User: The target is ATP synthase mitochondrial F1 complex assembly factor 1, from Mesangiospermae.

Target sequence: VWEGYHLGRGHIGVSIKAKLYRLLEQRSATCPYFVIPLWRGSGYTTMFMQVQLPHMIFTGLEDYKARGTQASPYYTITHFTEFAETKDTVLVRGDVVFTSKLTDAEAKCLLVTAHSFYLNDVRYKLVERFNKETHDFEFKDVLQALEMPSM

Starting minibinder: MSEMYESLNEKEKELYDKVVEILKKYSKDEDGEEKAFKELLEIIKKDKDEKYFLRILIIFFNAKREFYLKN

Predicted starting complex, target first:
Amino acid sequence: VWEGYHLGRGHIGVSIKAKLYRLLEQRSATCPYFVIPLWRGSGYTTMFMQVQLPHMIFTGLEDYKARGTQASPYYTITHFTEFAETKDTVLVRGDVVFTSKLTDAEAKCLLVTAHSFYLNDVRYKLVERFNKETHDFEFKDVLQALEMPSM
Amino acid sequence: MSEMYESLNEKEKELYDKVVEILKKYSKDEDGEEKAFKELLEIIKKDKDEKYFLRILIIFFNAKREFYLKN
């Protein structure tokens, strides 16, 4: 219901258990930044992700290089916690800011991918490395974790 | 000092401190954050290393976050 409601209105909807949201909170408090590929058929572009719960904000990395803080987010994720205690459920809405630049399928993929890097223990090690030991971070490891071509 | 700052090497701490200085310089401007980031980008343009750019971006956002928590 939540998912179907948003698909027809330019939004992506999913839900997660409250326990998983609490893990996301815990992990993003110390590691709020990451980079995620957005697959574009002929290759990929890199999205810079900022976790500012209840929001996750996605901006093109090349846009930061070109426009600085005038780079507009392509996509935001918002978490709604009002049912966490009563229903053990956190509702999640993805909002595509530039529909000409991001399809619903791409938006869903970003949402699922972003959550997987924070909620999967093996993938979260890459997030920690990015935030804490950036010099040891290799983007090809992100591609390998997603089973994507690295070169 | 934040956990992030403690993790920085000497050169990175100098950059962090420079970012704070630049944020203070523009703290009363309506578009001060934009002006601060643009000034930082001019410093970065000399370095083509993608890892260095990513590290600087993280430093900027951490310094910005800490700056506004204190103000």
């Amino acid at each position: 219901v939540w998912e179907g409601y948003h698909l027809g209105r330019g939004h992506i909807g999913v839900s997660i258990k409250a326990k998983l949201y609490r893990l996301l909170e815990q992990r993003s408090a110390t590691c709020p930044y990451f980079v995620i590929p957005l697959w574009r058929g002929s290759g990929y572009t890199t999205m810079f992700m900022q976790v500012q719960l209840p929001h996750m904000i996605f901006t093109g990395l090349e846009d930061y290089k070109a426009r600085g803080t005038q780079a507009s987010p392509y996509y935001t994720i918002t978490h709604f916690t009002e049912f966490a205690e009563t229903k053990d459920t956190v509702l999640v809405r993805g909002d595509v800011v530039f529909t000409s630049k991001l399809t619903d399928a791409e938006a869903k993929c970003l949402l699922v991918t972003a959550h997987s890097f924070y909620l999967n223990d093996v993938r979260y090690k890459l997030v920690e490395r990015f935030n804490k030991e950036t010099h040891d971070f290799e983007f090809k490891d992100v591609l390998q974790a997603l089973e994507m071509p690295s070169m | 000092m934040s956990e992030m700052y403690e993790s920085l090497n000497e050169k990175e701490k100098e950059l962090y401190d420079k970012v704070v200085e630049i944020l203070k310089k523009y703290s009363k401007d309506e578009d001060g954050e934009e002006k601060a980031f643009k000034e930082l980008l001019e410093i970065i343009k000399k370095d083509k290393d993608e890892k260095y750019f990513l590290r600087i971006l993280i430093i900027f956002f951490n310094a910005k976050r800490e700056f506004y928590l204190k103000n």

All structures and effects here are computed predictions, with no laboratory measurement behind them.

Does the binder mutation Glu34Arg strengthen or weaken the complex?

Model: It is predicted to weaken it. Glu34, in the binder's helix 3, hydrogen-bonds to the target's Gln70 and lies against it. A longer, positive arginine may be unable to keep that bond, though the variant cannot be placed reliably on the target.

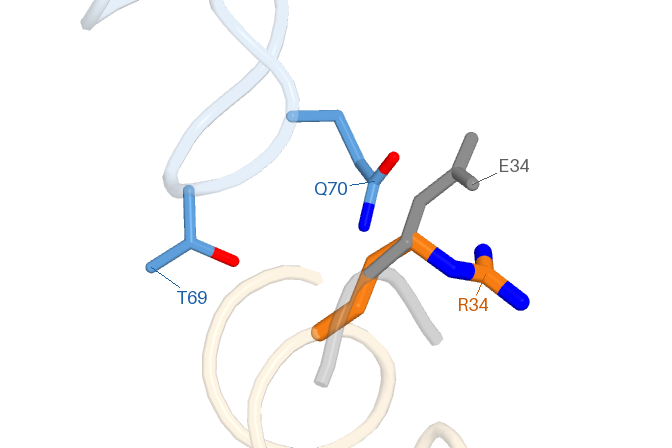
Glu34Arg beside the target's Thr69 and Gln70, with the old side chain gray, the new one orange and target residues blue. These views use one predicted model apiece and draw its polar contacts as dashes; a bond that most other predictions lack is treated as absent in the text.

User: Is binding better after Arg65Lys, or not?

Model: No, it is predicted to be worse. Arg65, in the binder's helix 4, only grazes the target's Ala29 and Pro32, and the lysine's position is uncertain. The charge is preserved, so arginine's reach or hydrogen bonding may matter.

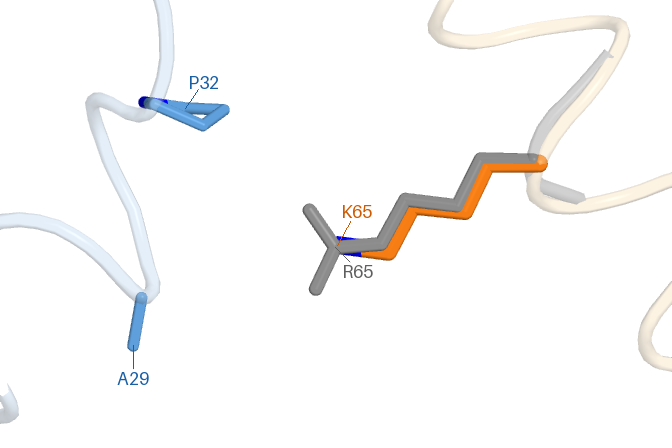
Arg65Lys, laid onto the earlier pose, near the target's Ala29 and Pro32.

User: Is the variant with Phe53Gln and Arg55Ala a better binder than the starting design?

Model: No, it is modelled as a poorer one. In helix 4, Phe53 rests against the target's Leu61, Tyr64 and Lys65, while Arg55 hydrogen-bonds to the target's Thr134. No dependable arrangement emerges for the variant, and losing either the ring or the bond could be responsible.

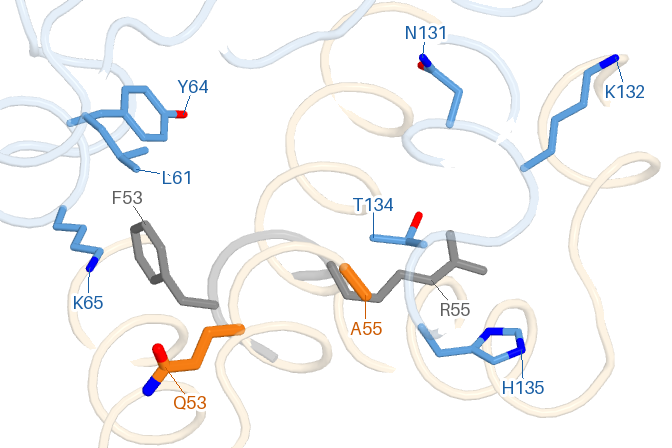
Phe53Gln and Arg55Ala with target residues including Leu61, Tyr64, Lys65 and Thr134.

User: Tell me what Lys38Met with Arg65Tyr does to affinity.

Model: The pair lowers predicted affinity. Lys38, in helix 3, has no consistent target contact, and Arg65 has only light ones. With the variant's placement unresolved, the contacts don't explain the loss.

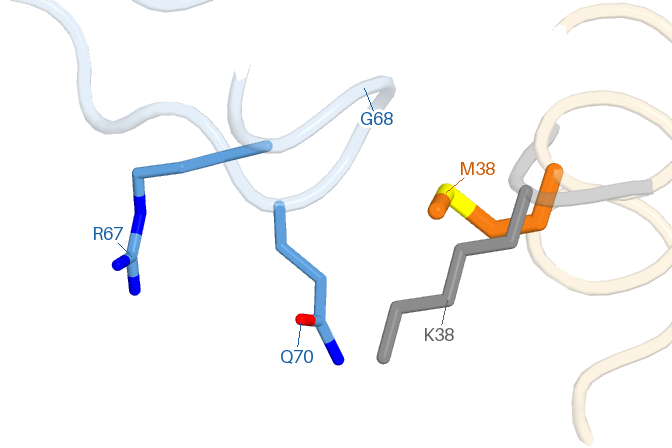
Lys38Met near the target's Arg67, Gly68 and Gln70.

User: How should Met4Phe rank against the best design so far?

Model: About level in predicted binding, so the starting design stays. Met4, in helix 1, makes no steady contact with the target in this design, and where the phenylalanine would sit is unclear.

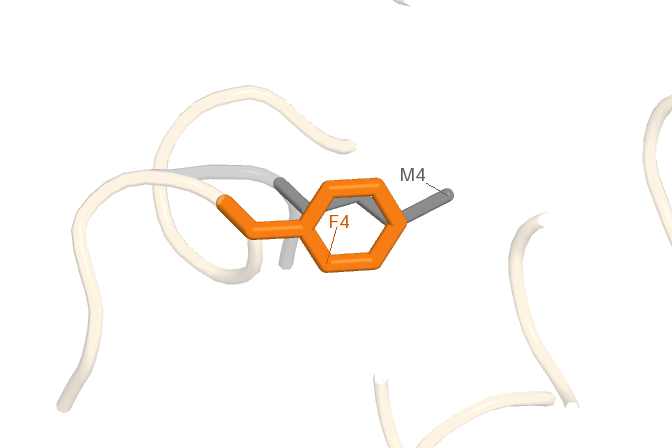
Met4Phe, with no target residue close enough to draw.

User: Could Phe37Ile weaken the interaction?

Model: Yes, it is expected to. Phe37, in helix 3, lies across the target's Tyr64, Gly68 and Thr69. A smaller, branched isoleucine probably covers that surface less well than a flat ring, although its own contacts are uncertain.

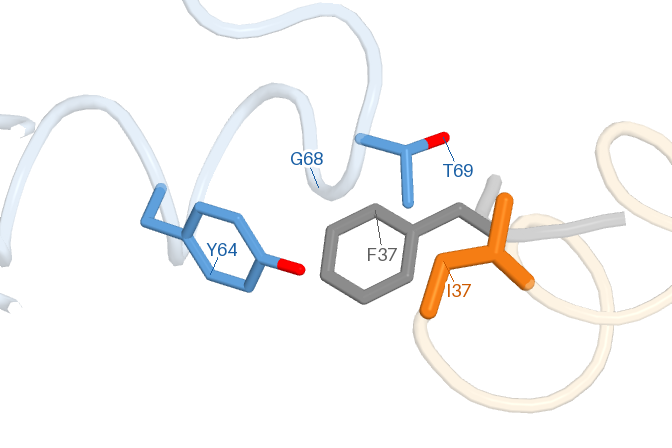
Phe37Ile with the target's Tyr64, Gly68 and Thr69.

User: Do Glu33Gln and Glu50Trp together strengthen or weaken the complex?

Model: They weaken the modelled complex. Glu33, in helix 3, leans on the target's Thr69, and Glu50, in helix 4, brushes the target's Leu61 and Lys65. Lost negative charge or tryptophan's bulk could be the cause, but there is no trustworthy structure of the variant to consult.

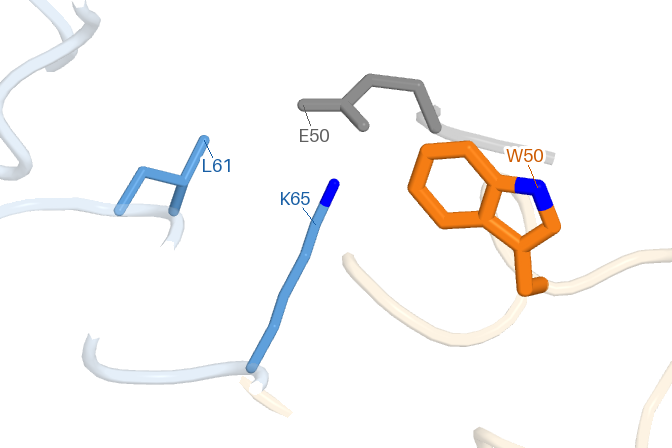
Glu50Trp, laid onto the earlier pose, near the target's Leu61 and Lys65.

User: Is binding better after Phe61Ile?

Model: No, predicted binding is worse. Phe61, in helix 4, nestles among the target's Tyr33, Phe48, Gln50 and Tyr64. The isoleucine cannot be placed with confidence, but a site lined with three aromatic residues plausibly prefers another ring.

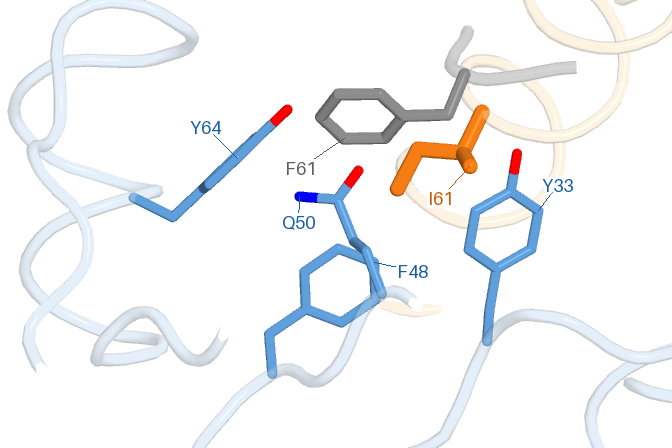
Phe61Ile among the target's Tyr33, Phe48, Gln50 and Tyr64.

User: Is the Asn62Thr version a better binder than the best design so far?

Model: Yes, it is predicted to be the better binder, and it is carried forward. Asn62, in helix 4, rests against the target's Tyr33, whereas Thr62 hydrogen-bonds to that residue through its own backbone. The binder's Met4 also gains contact with the target's Asn131. Since the bond comes from the backbone, threonine may help by letting the helix settle differently.

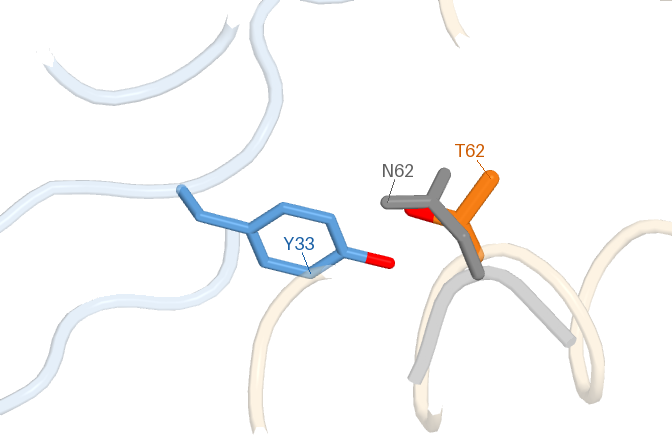
Asn62Thr beside the target's Tyr33.

User: Tell me what adding Asn9Asp and Gly32Tyr does to affinity.

Model: It raises computed affinity, and both are kept. In a binder loop, Asp9 meets the target's His135, where Asn9 had no steady partner. Position 32, in helix 3, has no regular target contact before or after.

The binder's Ser7 now touches the target's Glu133 and hydrogen-bonds to the backbone of its Thr134. The binder's Met4 moves from the target's Asn131 to Thr134, while the binder's Glu34 loses hydrogen bonds to the target's Thr69. Aspartate may suit the histidine, or replacing glycine may steady the helix, but neither mutation is tested alone.

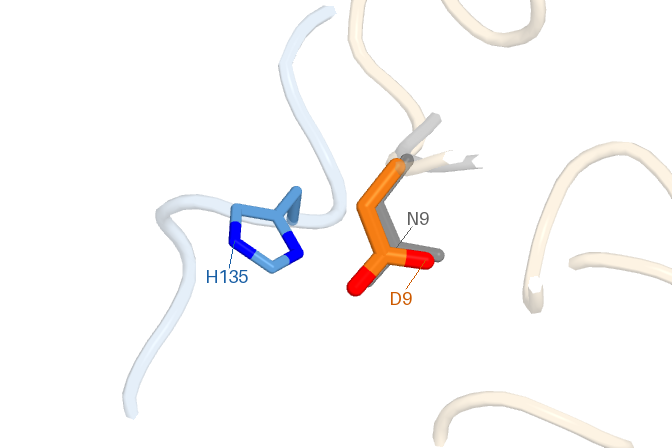
Asn9Asp beside the target's His135, with the old binder laid onto the new pose.

User: How should the variant with Phe61Leu and Arg65Lys rank against that design?

Model: Far below it in predicted binding. Leu61 still meets the target's Tyr33 and Phe48, but loses Tyr64 and the backbone hydrogen bond to Tyr33. Lys65 lacks arginine's hydrogen bond to the backbone of the target's Ala29 and only skims its Pro32. A salt bridge from the binder's Glu3 to the target's Lys132 also disappears. Both replacements may be too short, but their effects cannot be separated.

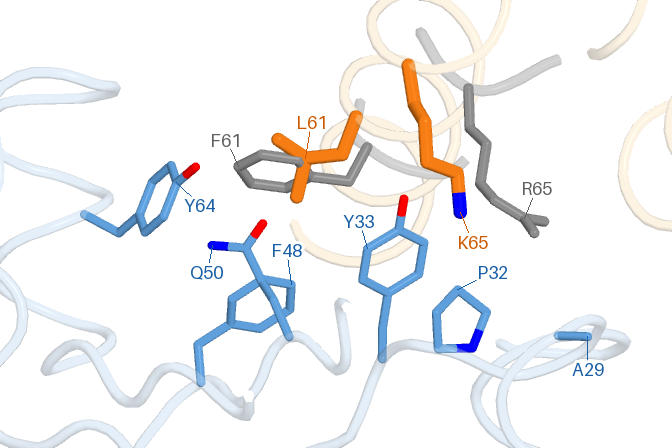
Phe61Leu and Arg65Lys with the target's Ala29, Pro32, Tyr33, Phe48, Gln50 and Tyr64.

User: Could Phe37Met with Arg65Phe weaken the interaction?

Model: Yes, a large weakening is predicted. Met37 touches the target's Tyr64 instead of Gly68 and Thr69, and Phe65 loses arginine's hold on the target's Ala29 and Pro32. The binder shifts, its Lys51 reaching the target's His135 while its Glu3 loses the salt bridge. Phenylalanine's side chain cannot replace arginine's hydrogen bond, which may be part of the cost.

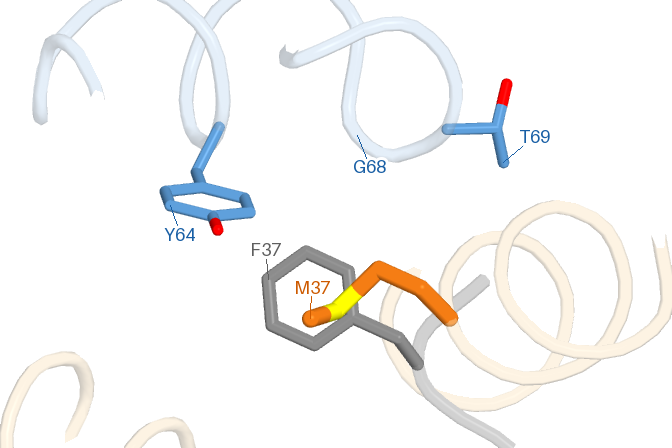
Phe37Met with the target's Tyr64, Gly68 and Thr69.

User: Do Met4Phe and Ile58Val strengthen or weaken the complex?

Model: They are predicted to weaken it greatly. In the best design so far, Met4 sits against the target's Thr134, and Ile58, in helix 4, against the target's Tyr33 and Phe130. The variant has no reliable placement. Valine may underfill its site, the new ring may fit poorly, or both.

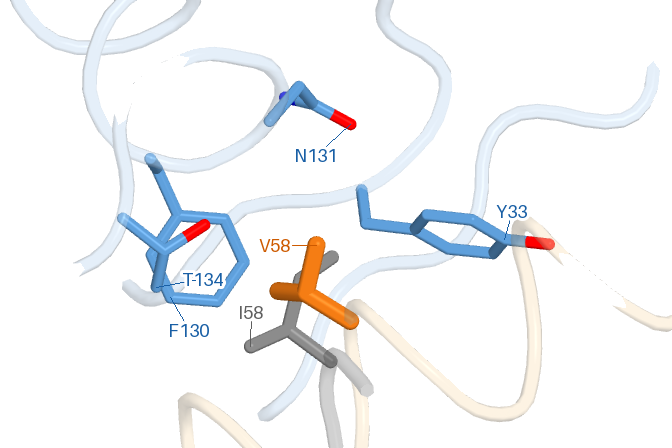
Ile58Val with the target's Tyr33, Phe130, Asn131 and Thr134.

User: Is binding better after Lys45Asp and Lys48Met, or not?

Model: Better, the prediction says, and both are carried forward. They lie in a binder loop, where position 45 has no steady target contact and position 48 just grazes the target's Lys65, before and after. The contacts don't explain the gain, though less positive charge near that lysine might help.

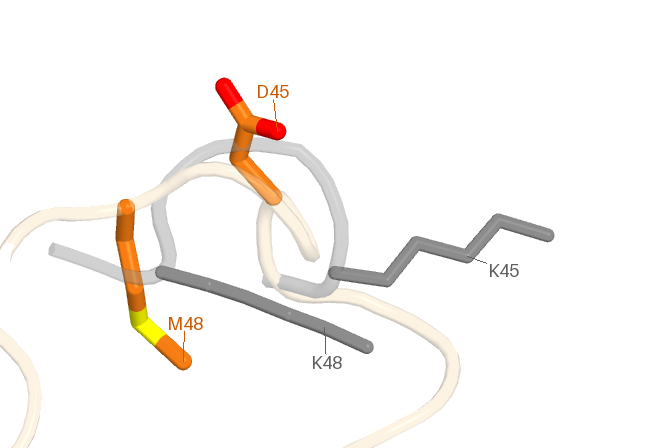
Lys45Asp and Lys48Met, with no target residue close enough to draw.

User: Does Phe37Ile make a better binder of this updated design?

Model: No, it is modelled as a far poorer one. Phenylalanine covers the target's Tyr64, Gly68 and Thr69, whereas isoleucine scarcely reaches Tyr64 and Thr69. The binder's Glu3 and Ser7 lose contacts, and its Glu50 comes near the like-charged Glu62 of the target. Losses in two backgrounds suggest that the broad ring helps seat the binder.

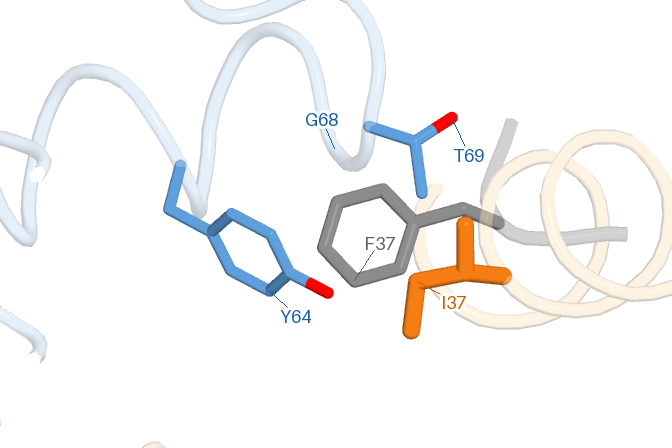
Phe37Ile beside the target's Tyr64, Gly68 and Thr69.

User: Tell me what Leu41Phe with Phe53Asp does to affinity.

Model: It lowers expected affinity. Leu41, in helix 3, lightly touches the target's Tyr64, Lys65 and Gly68, while Phe41 makes no lasting contact. Asp53 gains a salt bridge to the target's Lys65 and keeps Leu61, but loses Tyr64. The charge pair may not repay the lost aromatic contact, though Leu41Phe could also contribute.

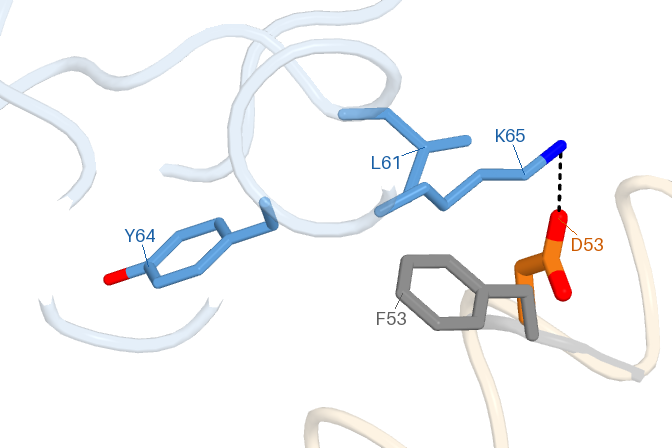
Phe53Asp with the target's Leu61, Tyr64 and Lys65.

User: How should Met4Phe alone rank against the best design so far?

Model: Far below it in computed binding. Met4 brushes the target's Asn131, Lys132 and Thr134, but Phe4 brushes only Asn131. The binder's Glu3 and Ser7 lose their contacts with the target's Lys132, Glu133 and Thr134. The starting design lacks those contacts, which may be why the same mutation makes little difference there.

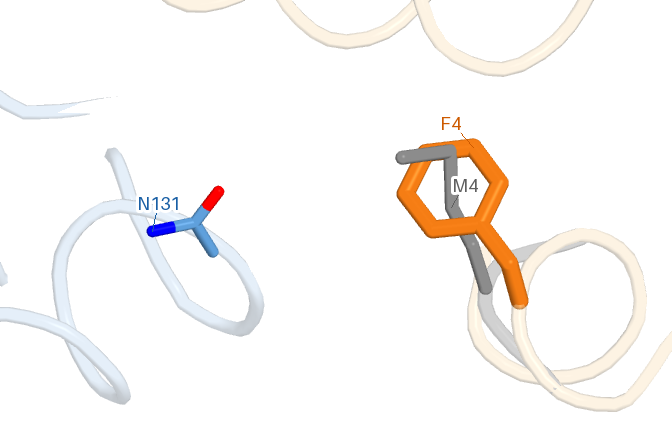
Met4Phe near the target's Asn131, with the old binder laid onto the new pose.

User: Could Ile59Thr weaken the interaction?

Model: Yes, it is predicted to weaken it sharply. Neither residue at this helix 4 position contacts the target consistently. Yet the binder's Glu3 and Ser7 lose the same contacts, while its Ile58 gains one with the target's Thr134. The effect looks indirect: isoleucine may support the binder's own fold better than a smaller, polar threonine.

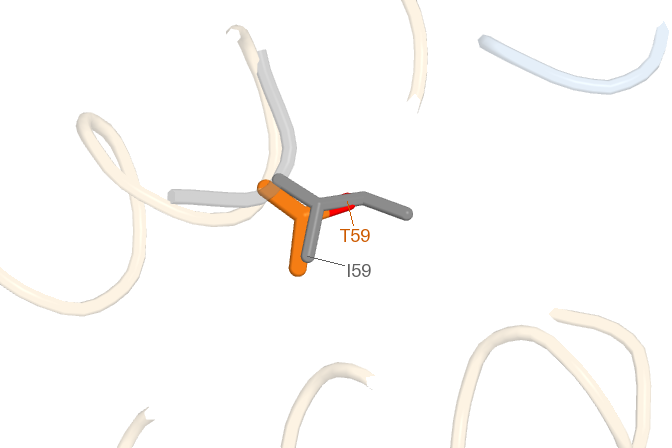
Ile59Thr, with no target residue close enough to draw.

User: Does Ile58Gly strengthen or weaken the complex?

Model: It greatly weakens the modelled complex. Ile58 fits against the target's Tyr33 and Phe130, whereas glycine hardly reaches the target's Phe130 and Thr134. The binder's Ser7 loses its hydrogen bond, and its Leu57 parts from the target's Leu61. Removing the side chain probably leaves a gap and may loosen the helix.

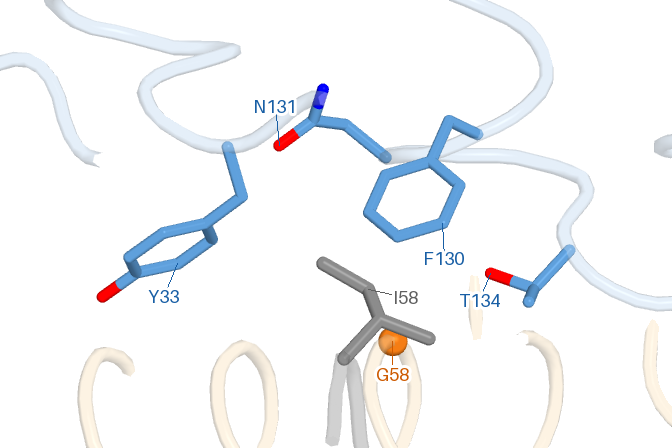
Ile58Gly with the target's Tyr33, Phe130, Asn131 and Thr134.

User: Which design is best overall?

Model: The one carrying Asn9Asp, Gly32Tyr, Lys45Asp, Lys48Met and Asn62Thr. It is predicted to bind far better than the start, with a confidently modelled interface.

Final sequence: MSEMYESLDEKEKELYDKVVEILKKYSKDEDYEEKAFKELLEIIDKDMDEKYFLRILIIFFTAKREFYLKN

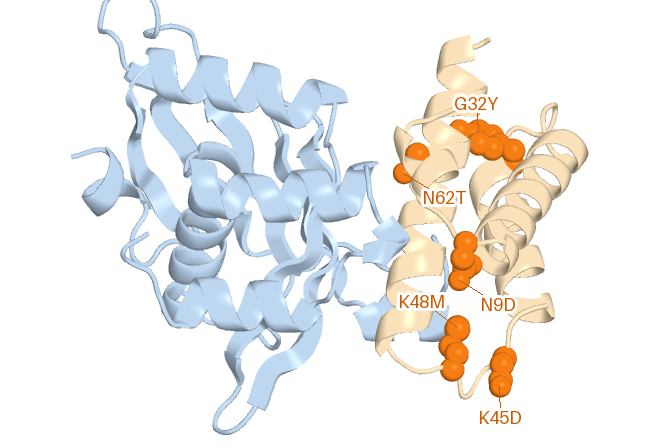
The final complex, with the target pale blue, the binder pale orange and side chains that differ from the start as orange spheres.

User: What does this target want from a binder?

Model: The predictions favor a hydrophobic center on binder helices 3 and 4. Phe37, Phe53, Leu54, Leu57, Ile58 and Phe61 together cover the target's Tyr33, Phe48, Leu61, Tyr64 and Phe130. Single mutations support aromatic rings at 37 and 61 and a substantial nonpolar side chain at 58. The case for a ring at 53 rests on paired mutations.

Around that center, they favor polar partners: binder Glu34 for target Gln70, binder Arg65 for the backbone of target Ala29, and threonine at binder position 62. The final model also pairs binder Lys51 with target Glu138, and sets the binder's Glu3, Ser7, Asp9, Glu12 and Arg55 along the target's stretch from Lys132 to His135. In the binder, Asp9 with Tyr32, and Asp45 with Met48, are supported only as pairs.

The predictions argue against shrinking the central side chains, putting arginine at 34 or replacing Arg65. They also favor keeping the binder's Ile59 and, once helix 1 engages the target, its Met4, even though both make little or no direct contact.